Mutating a nanobody against an archaeal 3-dehydroquinate dehydratase

The nanobody in this tutorial covers a patch of loops, with some adjoining helix and strand, on 3-dehydroquinate dehydratase from a Candidatus Diapherotrites archaeon. The surface mixes leucines and phenylalanines with charged and polar side chains. All the structures and binding effects described here are predicted by computation, and none has been measured.

Target sequence: MIAVPITAESITGALEQIQEANKVADVIELRLDYLEKINESIMQELMQKAEKPVIVTFRKLNHGALIKDSERLSLLKKAIKSKAQMVDFEVETSQEIIQEAILSKQASQQIILSFHDFEKTPPLEELAKIVERMKLLNADVFKIVTFAANNEDSERVLSLIPRINAIHKKAIAFCMGEKGMQSRVECMKKGAFLTFASLKKGKESAPGQLTIKQVRDFLSDKNGKF

Starting nanobody sequence: EVQLVESGGGQVETGGSLRLSCQASGSTSGVYLMAWFRQRPGKEREFVATIYKRGGFTTYGSSVKGRFTISRDNAKSTVYLQMNSLKPEDTAVYYCYAKSRYDDSWGQGTQVTVSS

Predicted structure:
């Protein structure tokens, strides 16, 4: 599955991006942190426009609204009550909030725990500790995204996918940056649950993000090299 | 702990240019993102631009895209905001922001005034 992040700053722009994403994406990620204004009513309106499964994501620091962390987390909890198919919590979120989310969701909903390193790829031992924390917190989906300085960094992150699958959890794992670009496609060949792609050039949510056209072309072509 | 010092603010006429600087000091090795925000008179603080330390990935608020350019000099631990084609609505206090895994920091702000 390929998820497209919605990165508009205005409600009108977000609705337009969702309309385009409905045509091409398998999953739509609502990046609430890009919106200049956000509340429960706006979130529900955007969710209703989506014709594909929705990930609700609200990163702690963002490009749009400056909002108290308690209000940010309250909106993520409300996304669960509004029946979002997936809700993303950063792994650094308090254990109580994560446990409440797991207990309050329906069986058809999935809680993603996410870890990002925008600077480097930690050693495998440190990555394994992050995976173990996600396991102990009983996440449905383990998302691990790091910055690759070399090909070995990407290989290390991709190696997490079969380990996560072996414990009957879903994996999202790849690298940011130029040296991580191929890992965004290769992760799917390793059994990742989904990867992320931009709607088009200029709508990227992270360094080295490919367009959805590029990802589909590489996955459908046995010569999926860059 | 990271300390941020903005400079380069001042008064300029409509259509003019200014370059803001933000120098980071202290425990800067963990800082992965720096940004500019602004607070216009009577408005909430709003996003202007970001730059990631790795890969040079930048983003801009829609009201400044095409007119403002964020850049950095890693050797000086300094981030710049080049502001061109300035308008009266760009009048604000501009704040530098730095984020690491462990905490974030704000500068004290620098005033930019764009006269008609």
């Amino acid at each position: 599955m390929i998820a497209v992040p919605i990165t508009a700053e205005s409600i009108t722009g977000a609705l337009e991006q969702i309309q385009e994403a409905n045509k091409v994406a398998d999953v739509i990620e609502l990046r609430l942190d890009y919106l200049e204004k956000i509340n429960e009513s706006i979130m529900q309106e955007l969710m209703q426009k989506a014709e594909k499964p929705v990930i609700v994501t609200f990163r702690k620091l963002n490009h749009g609204a400056l909002i108290k962390d308690s209000e940010r987390l309250s909106l993520l909890k409300k996304a669960i009550k509004s029946k979002a198919q997936m809700v993303d919590f950063e792994v650094e979120t308090s254990q109580e909030i994560i446990q409440e989310a797991i207990l309050s969701k329906q069986a058809s909903q999935q809680i993603i725990l996410s870890f990002h390193d925008f600077e480097k790829t930690p050693p495998l031992e440190e990555l394994a500790k992050i995976v173990e924390r996600m396991k102990l917190l009983n996440a449905d989906v383990f998302k691990i995204v790091t910055f690759a300085a070399n090909n070995e960094d990407s290989e290390r992150v991709l190696s997490l996918i079969p380990r996560i699958n072996a414990i009957h959890k879903k994996a999202i794992a790849f690298c940011m940056g130029e040296k991580g670009m191929q890992s965004r496609v290769e992760c799917m060949k390793k059994g990742a649950f989904l990867t992320f792609a931009s709607l088009k050039k200029g709508k990227e949510s992270a360094p080295g993000q490919l367009t959805i056209k590029q990802v589909r072309d590489f996955l459908s072509d046995k010569n999926g090299k860059f | 702990e990271v300390q941020l010092v903005e400079s380069g603010g001042g008064q300029v006429e409509t259509g003019g240019s200014l370059r803001l600087s933000c120098q980071a000091s202290g425990s800067t090795s963990g800082v992965y993102l720096m940004a500019w925000f602004r607070q216009r008179p009577g408005k909430e603080r709003e996003f202007v631009a970001t730059i990631y330390k790795r890969g040079g990935f930048t983003t801009y608020g829609s009201s400044v895209k095409g007119r403002f350019t964020i850049s950095r000099d890693n050797a000086k631990s300094t981030v710049y905001l080049q502001m061109n084609s300035l308008k009266p609505e760009d009048t604000a206090v501009y704040y530098c922001y730095a984020k690491s895994r462990y905490d974030d920091s704000w500068g004290q702000g620098t005033q930019v005034t764009v006269s008609s």

Residues are numbered sequentially along each chain, not by an antibody convention. At the start, the binder's Tyr32 in CDR1 and Tyr52, Lys53 and Arg54 in CDR2 gather around the target's Phe118 and Glu119, while binder Phe57 lies along the target loop from Glu204 to Pro207. CDR3 and several framework residues cover target Leu61, His63 and Leu66. Each round mutates the best design so far and is compared with it.

Round 1 changes the binder's Tyr52 to Lys, in CDR2. The variant scores far below the starting design. Tyrosine packs against target Phe118, whereas the lysine variant cannot be placed on the target with confidence. A flexible, charged side chain is probably a poor substitute for a ring beside that phenylalanine.

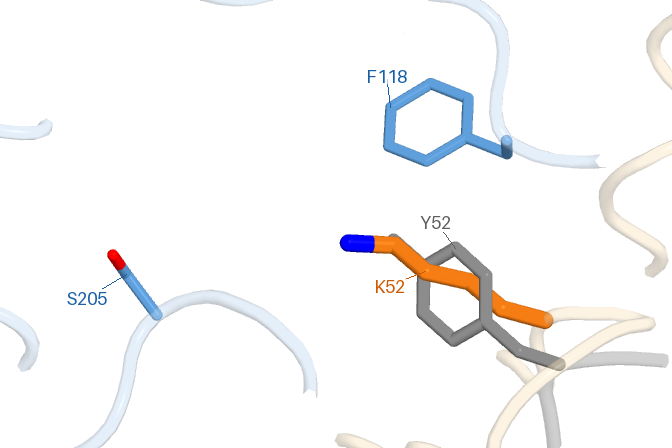
Tyr52 to Lys, with the old side chain in gray, the new one in orange, and target Phe118 and Ser205 in blue. Dashes in these pictures mark polar contacts in a single prediction; only those that persist from model to model count as bonds in the text.

Round 2 changes Tyr97 to Arg in CDR3, which is expected to reduce affinity. Either side chain rests against target Leu61, and binder Leu33 now touches that leucine too. The contacts alone do not explain the loss, although a charge beside a nonpolar residue may be costly.

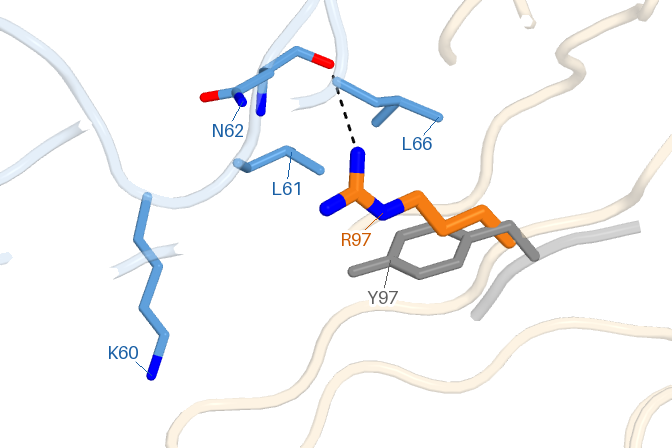
Tyr97 to Arg, with target Lys60, Leu61, Asn62 and Leu66.

In round 3, Tyr32 to Arg in CDR1 scores far below the starting design. The tyrosine lies against target Phe118 and Glu119. Arginine might seem a natural partner for the glutamate, but no reliable binding arrangement emerges, suggesting that nonpolar packing on Phe118 matters more here than an opposite charge.

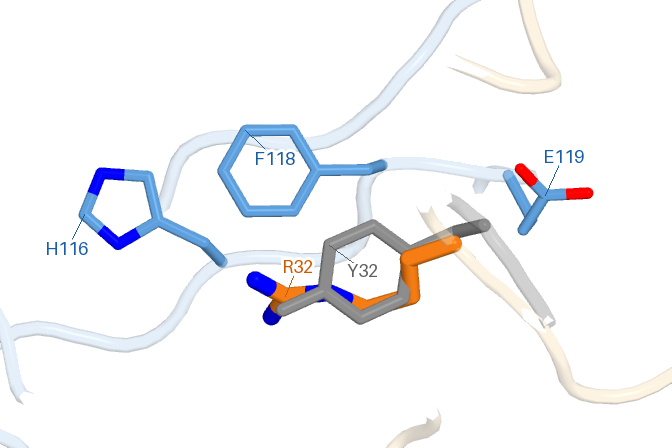
Tyr32 to Arg, overlaid on the earlier design's pose, with target His116, Phe118 and Glu119.

Round 4 combines Tyr32 to Ala, Tyr52 to Lys and Arg101 to Leu. Together they are expected to reduce affinity greatly. Both rings that meet target Phe118 are gone, as is the CDR3 arginine that touches target Phe115 and hydrogen bonds to the backbone of His116. The binder's placement becomes uncertain. Lys52 is damaging by itself, so little can be learned about the other two mutations.

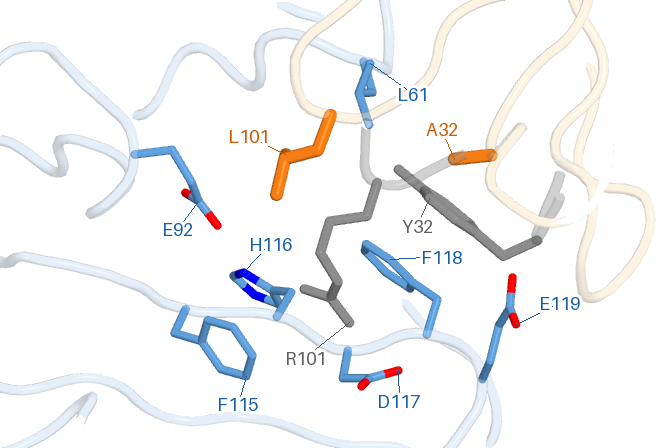
Arg101 to Leu and Tyr32 to Ala, with target Leu61, Glu92 and Phe115 through Glu119.

Round 5 tries Tyr32 to Ile, which scores about level with the starting design. Isoleucine keeps the contact with target Phe118 but gives up Glu119, while binder Phe47 picks up target Asn62 and binder Tyr97 picks up target Ala65. A nonpolar side chain apparently serves here even without a ring. With no clear gain, tyrosine stays.

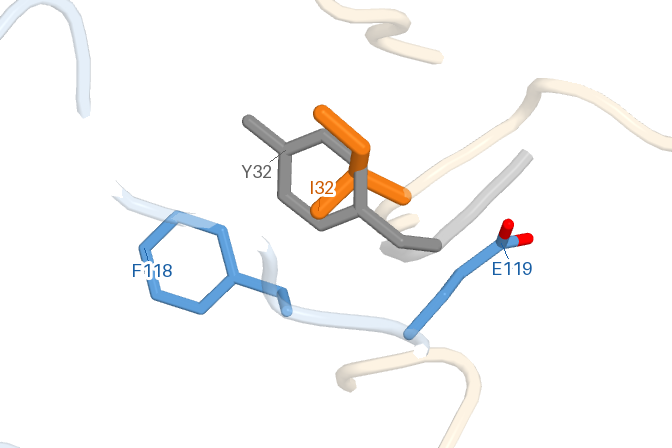
Tyr32 to Ile, beside target Phe118 and Glu119.

Round 6 changes Leu33 to Met in CDR1, and this is expected to enhance affinity. Leucine has no consistent contact with the target, whereas methionine just grazes its Leu61 and Asn62. Binder Arg101 also comes against target Glu92. The longer, more flexible side chain may fit this space better, though such light contact is only a partial explanation. Met33 is carried forward.

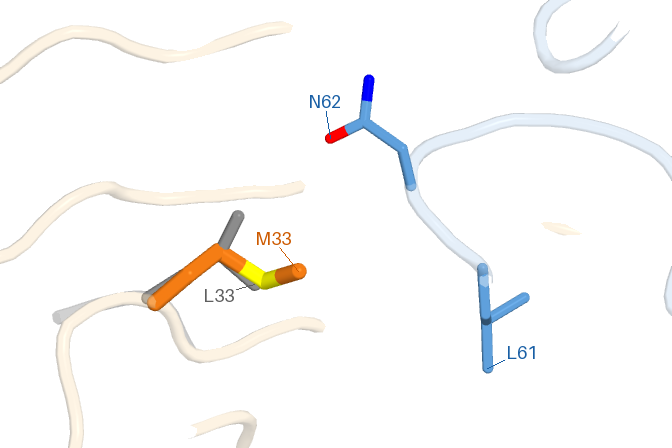
Leu33 to Met, beside target Leu61 and Asn62.

In round 7, Lys99 to Arg in CDR3 leaves predicted affinity about the same. In the best design so far, the lysine hydrogen bonds to the backbone of target Lys60 and Leu61. Arginine packs against those residues instead, with its positive charge near that of Lys60. Packing and repulsion may roughly cancel, and the mutation is not kept.

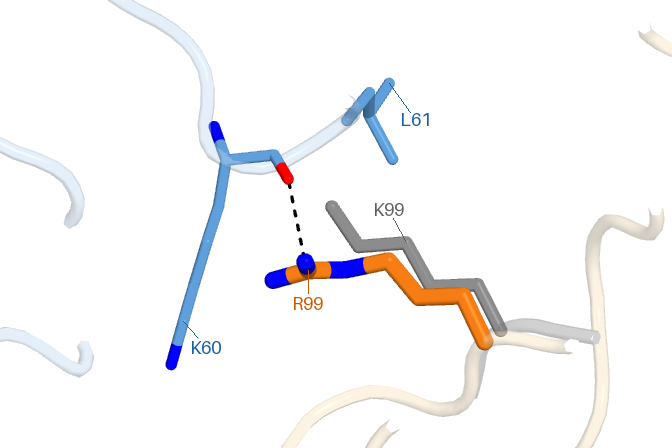
Lys99 to Arg, with target Lys60 and Leu61.

Round 8 brings together Lys53 to Ala, Gly55 to Asp and Tyr102 to Asn. The variant scores far below the best design so far, and its docking is uncertain. Beforehand, Lys53 forms a salt bridge with target Glu119, Gly55 brushes target Phe147, and Tyr102 in CDR3 leans on target Glu92. Losing both a charge pair and a large ring could explain the drop, but the effects cannot be separated.

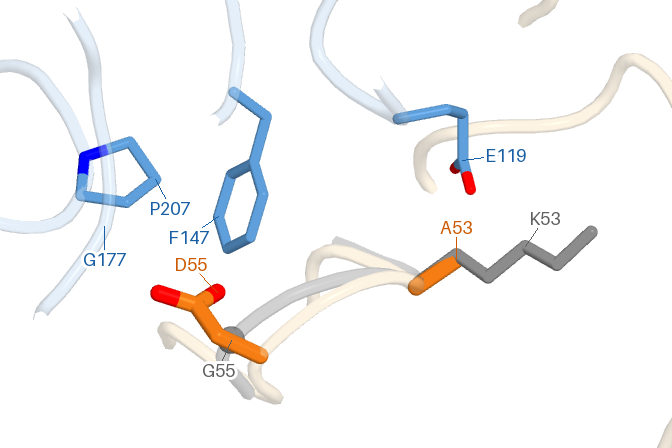
Gly55 to Asp and Lys53 to Ala, with target Glu119, Phe147, Gly177 and Pro207.

Round 9 changes Tyr32 to Leu, Tyr52 to Asp and Phe57 to Tyr, a set expected to reduce affinity sharply. The original rings cover target Phe118, Glu119 and the Glu204 to Pro207 loop, and the variant yields no dependable complex. Given round 1, the charge at position 52 is a plausible culprit, though it is not isolated here.

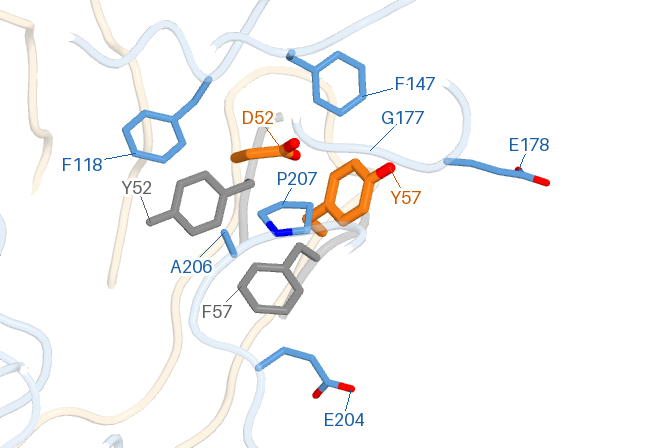
Phe57 to Tyr and Tyr52 to Asp, with target residues including Phe118, Glu204, Ala206 and Pro207.

In round 10, Tyr102 to Phe scores on a par with the best design so far. Either ring packs against target Glu92, so the hydroxyl seems to add little in this setting. Elsewhere, binder Phe37 loses touch with target Leu66. Tyr102 stays.

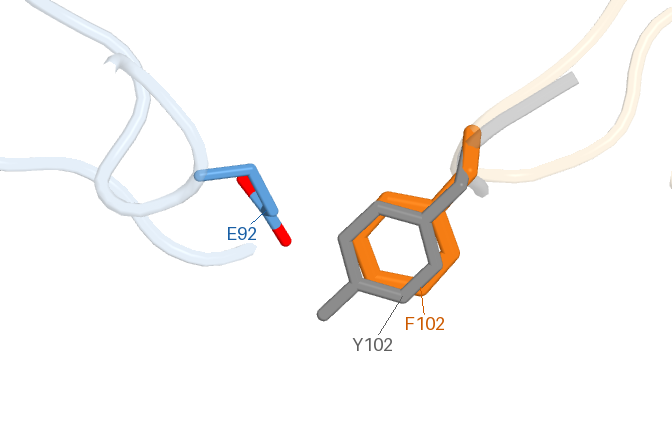
Tyr102 to Phe, beside target Glu92.

Round 11 changes Thr59 to Gly in CDR2, and the variant scores below the best design so far. Threonine hydrogen bonds to target His63, while glycine makes no lasting contact. Binder Arg101 also stops packing against target Glu92. The missing bond is a likely cause, perhaps along with a looser backbone.

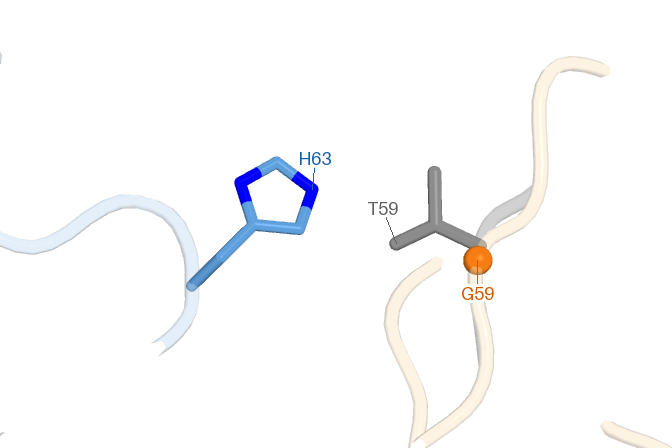
Thr59 to Gly, beside target His63.

Round 12, Arg54 to Phe in CDR2, is expected to reduce affinity. Phenylalanine still lies against target Glu119 and Phe147, but it cannot donate arginine's hydrogen bond to the Glu119 backbone. Binder Tyr32 also loses contact with that glutamate, while binder Thr50 gains one with target His63. Position 54 appears to need polar bonding as well as bulk.

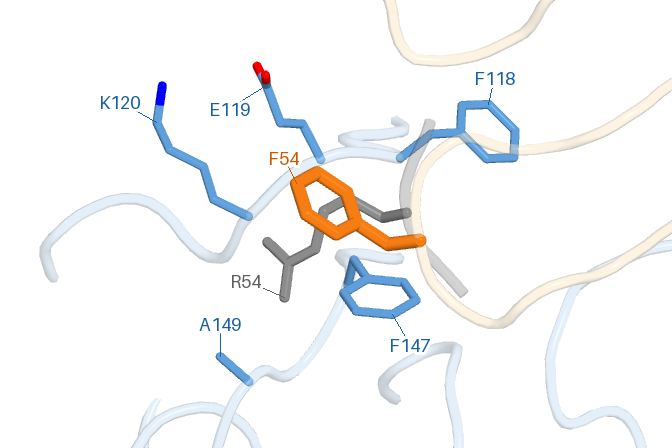
Arg54 to Phe, with target Phe118, Glu119, Lys120, Phe147 and Ala149.

In round 13, Gly55 to Glu in CDR2 makes little difference to predicted affinity. Where glycine only skims target Phe147, glutamate packs against Phe147, Gly177 and Glu178 and hydrogen bonds to the Glu178 backbone. However, it sits near that residue's negative charge, and binder Arg101 loses its packing on target Glu92. These costs may offset the new contacts, and Gly55 is retained.

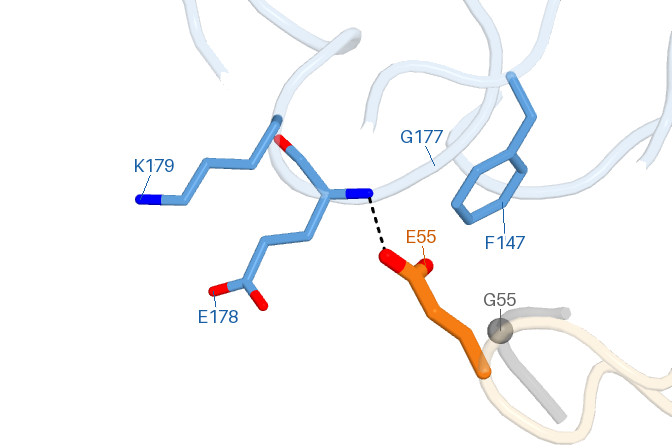
Gly55 to Glu, with target Phe147, Gly177, Glu178 and Lys179.

Round 14 combines Tyr32 to Trp, Tyr52 to Val and Arg101 to Pro. It scores far below the best design so far and gives no trustworthy pose. Valine removes a ring from beside target Phe118. Proline restricts the CDR3 backbone and replaces an arginine that, in the current design, forms salt bridges with target Glu92 and Asp117 as well as contacting Phe115 and His116. Any of the three mutations could contribute.

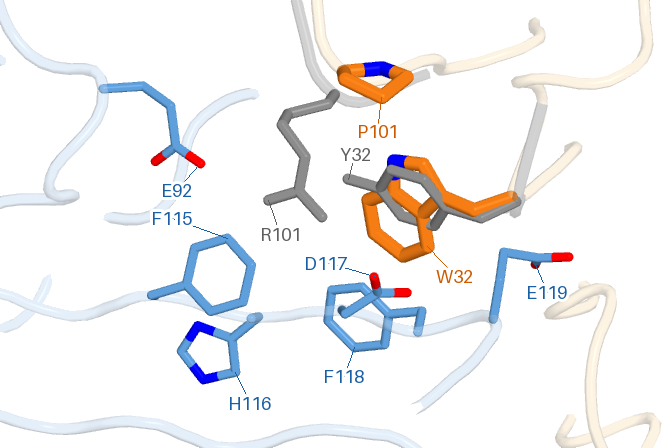
Arg101 to Pro and Tyr32 to Trp, overlaid on the earlier design's pose, with target Glu92 and Phe115 through Glu119.

Round 15 combines Tyr32 to Trp, Lys53 to Arg and Lys99 to Ala. This set is expected to enhance affinity. Tryptophan keeps the packing on target Phe118 and Glu119, arginine preserves the salt bridge to Glu119, and alanine trades lysine's backbone hydrogen bonds for packing on target Leu61. Elsewhere, binder Thr50 gains a hydrogen bond to target Asn62, and binder Tyr52 and Tyr97 reach target Pro207 and Ala65 respectively, while binder Arg101 no longer packs on target Glu92.

The set may work because it preserves the chemistry around target Phe118 and Glu119 while removing a positive charge near target Lys60. No single mutation can take the credit, but Trp32 is evidently compatible with this interface, which round 14 could not show. All three are carried forward.

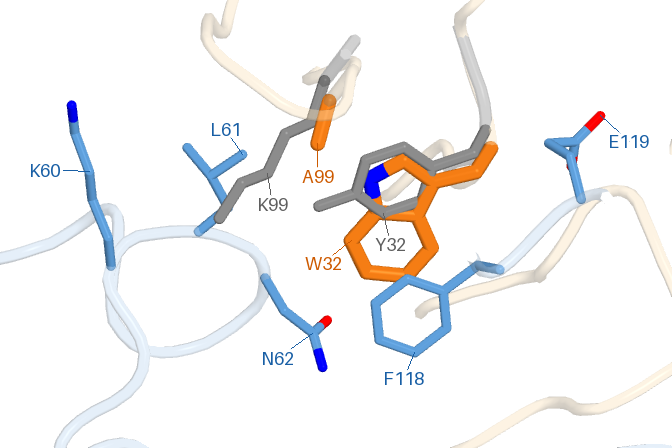
Tyr32 to Trp and Lys99 to Ala, with target Lys60, Leu61, Asn62, Phe118 and Glu119.

In round 16, Asp104 to Gly in CDR3 scores above the best design so far. Aspartate presses against target Leu61, which glycine hardly reaches. Binder Tyr102 now packs on target Lys60, makes a backbone hydrogen bond with it and hydrogen bonds to target Glu90, while binder Arg101 lets go of target Phe115 and His116. Glycine may let the loop settle differently, and removing a charge beside leucine may also help. Gly104 is kept.

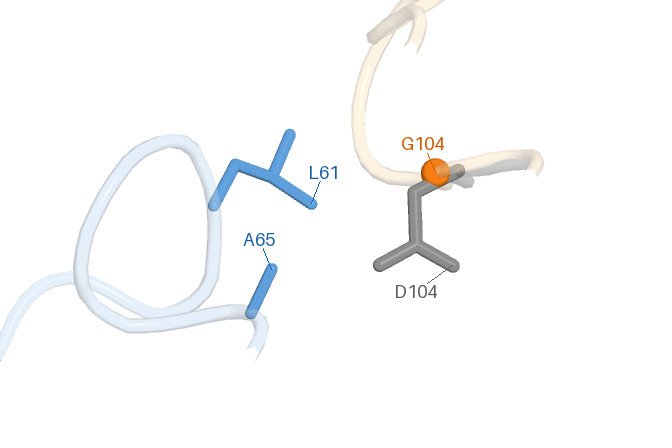
Asp104 to Gly, with target Leu61 and Ala65.

Round 17 changes Tyr52 to Glu, Gly55 to Asp and Phe57 to Met, all in CDR2. These are expected to reduce affinity greatly. They remove the rings that cover target Phe118 and the Glu204 to Pro207 loop, and the complex can no longer be modelled with confidence. Lost packing and added negative charge near target glutamates are both possible causes. None of the mutations is kept.

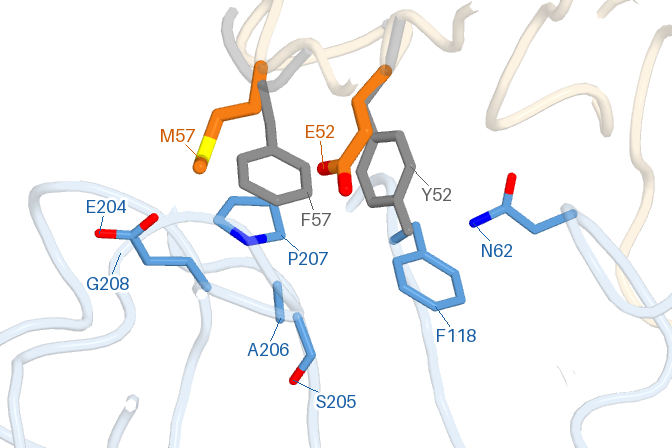
Tyr52 to Glu and Phe57 to Met, overlaid on the earlier design's pose, with target Asn62, Phe118 and Glu204 through Gly208.

The best design overall comes from round 16 and carries Tyr32 to Trp, Leu33 to Met, Lys53 to Arg, Lys99 to Ala and Asp104 to Gly. It scores far above the starting design, and its interface is predicted with confidence.

Final nanobody sequence: EVQLVESGGGQVETGGSLRLSCQASGSTSGVWMMAWFRQRPGKEREFVATIYRRGGFTTYGSSVKGRFTISRDNAKSTVYLQMNSLKPEDTAVYYCYAASRYDGSWGQGTQVTVSS

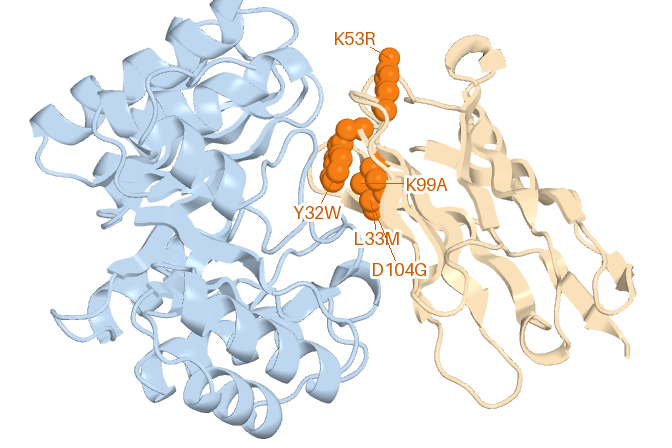
The whole final complex, with the target in pale blue, the binder in pale orange and the side chains that differ from the start as orange spheres.

Against this target, the predictions favor nonpolar cover for its Phe118 and positively charged partners for its Glu119. On the binder, that means a sizeable hydrophobic or aromatic residue at 32, tyrosine at 52, lysine or arginine at 53, and a hydrogen-bonding arginine at 54. Binder Phe57 covers the target's Glu204 to Pro207 loop, and framework residues Phe37, Arg45 and Phe47 cover target Leu66 and His63, although none of these is tested alone.

Around the target's Lys60 to Ala65 stretch, the predictions favor methionine at binder position 33, threonine at 59, tyrosine at 97 and glycine at 104. Alanine at 99 fits as part of a combination, and a ring at 102 lies against target Glu92. They disfavor arginine at 32 or 97, phenylalanine at 54 and glycine at 59. Above all, they argue against replacing Tyr52, since every variant lacking it scores far below the design it comes from.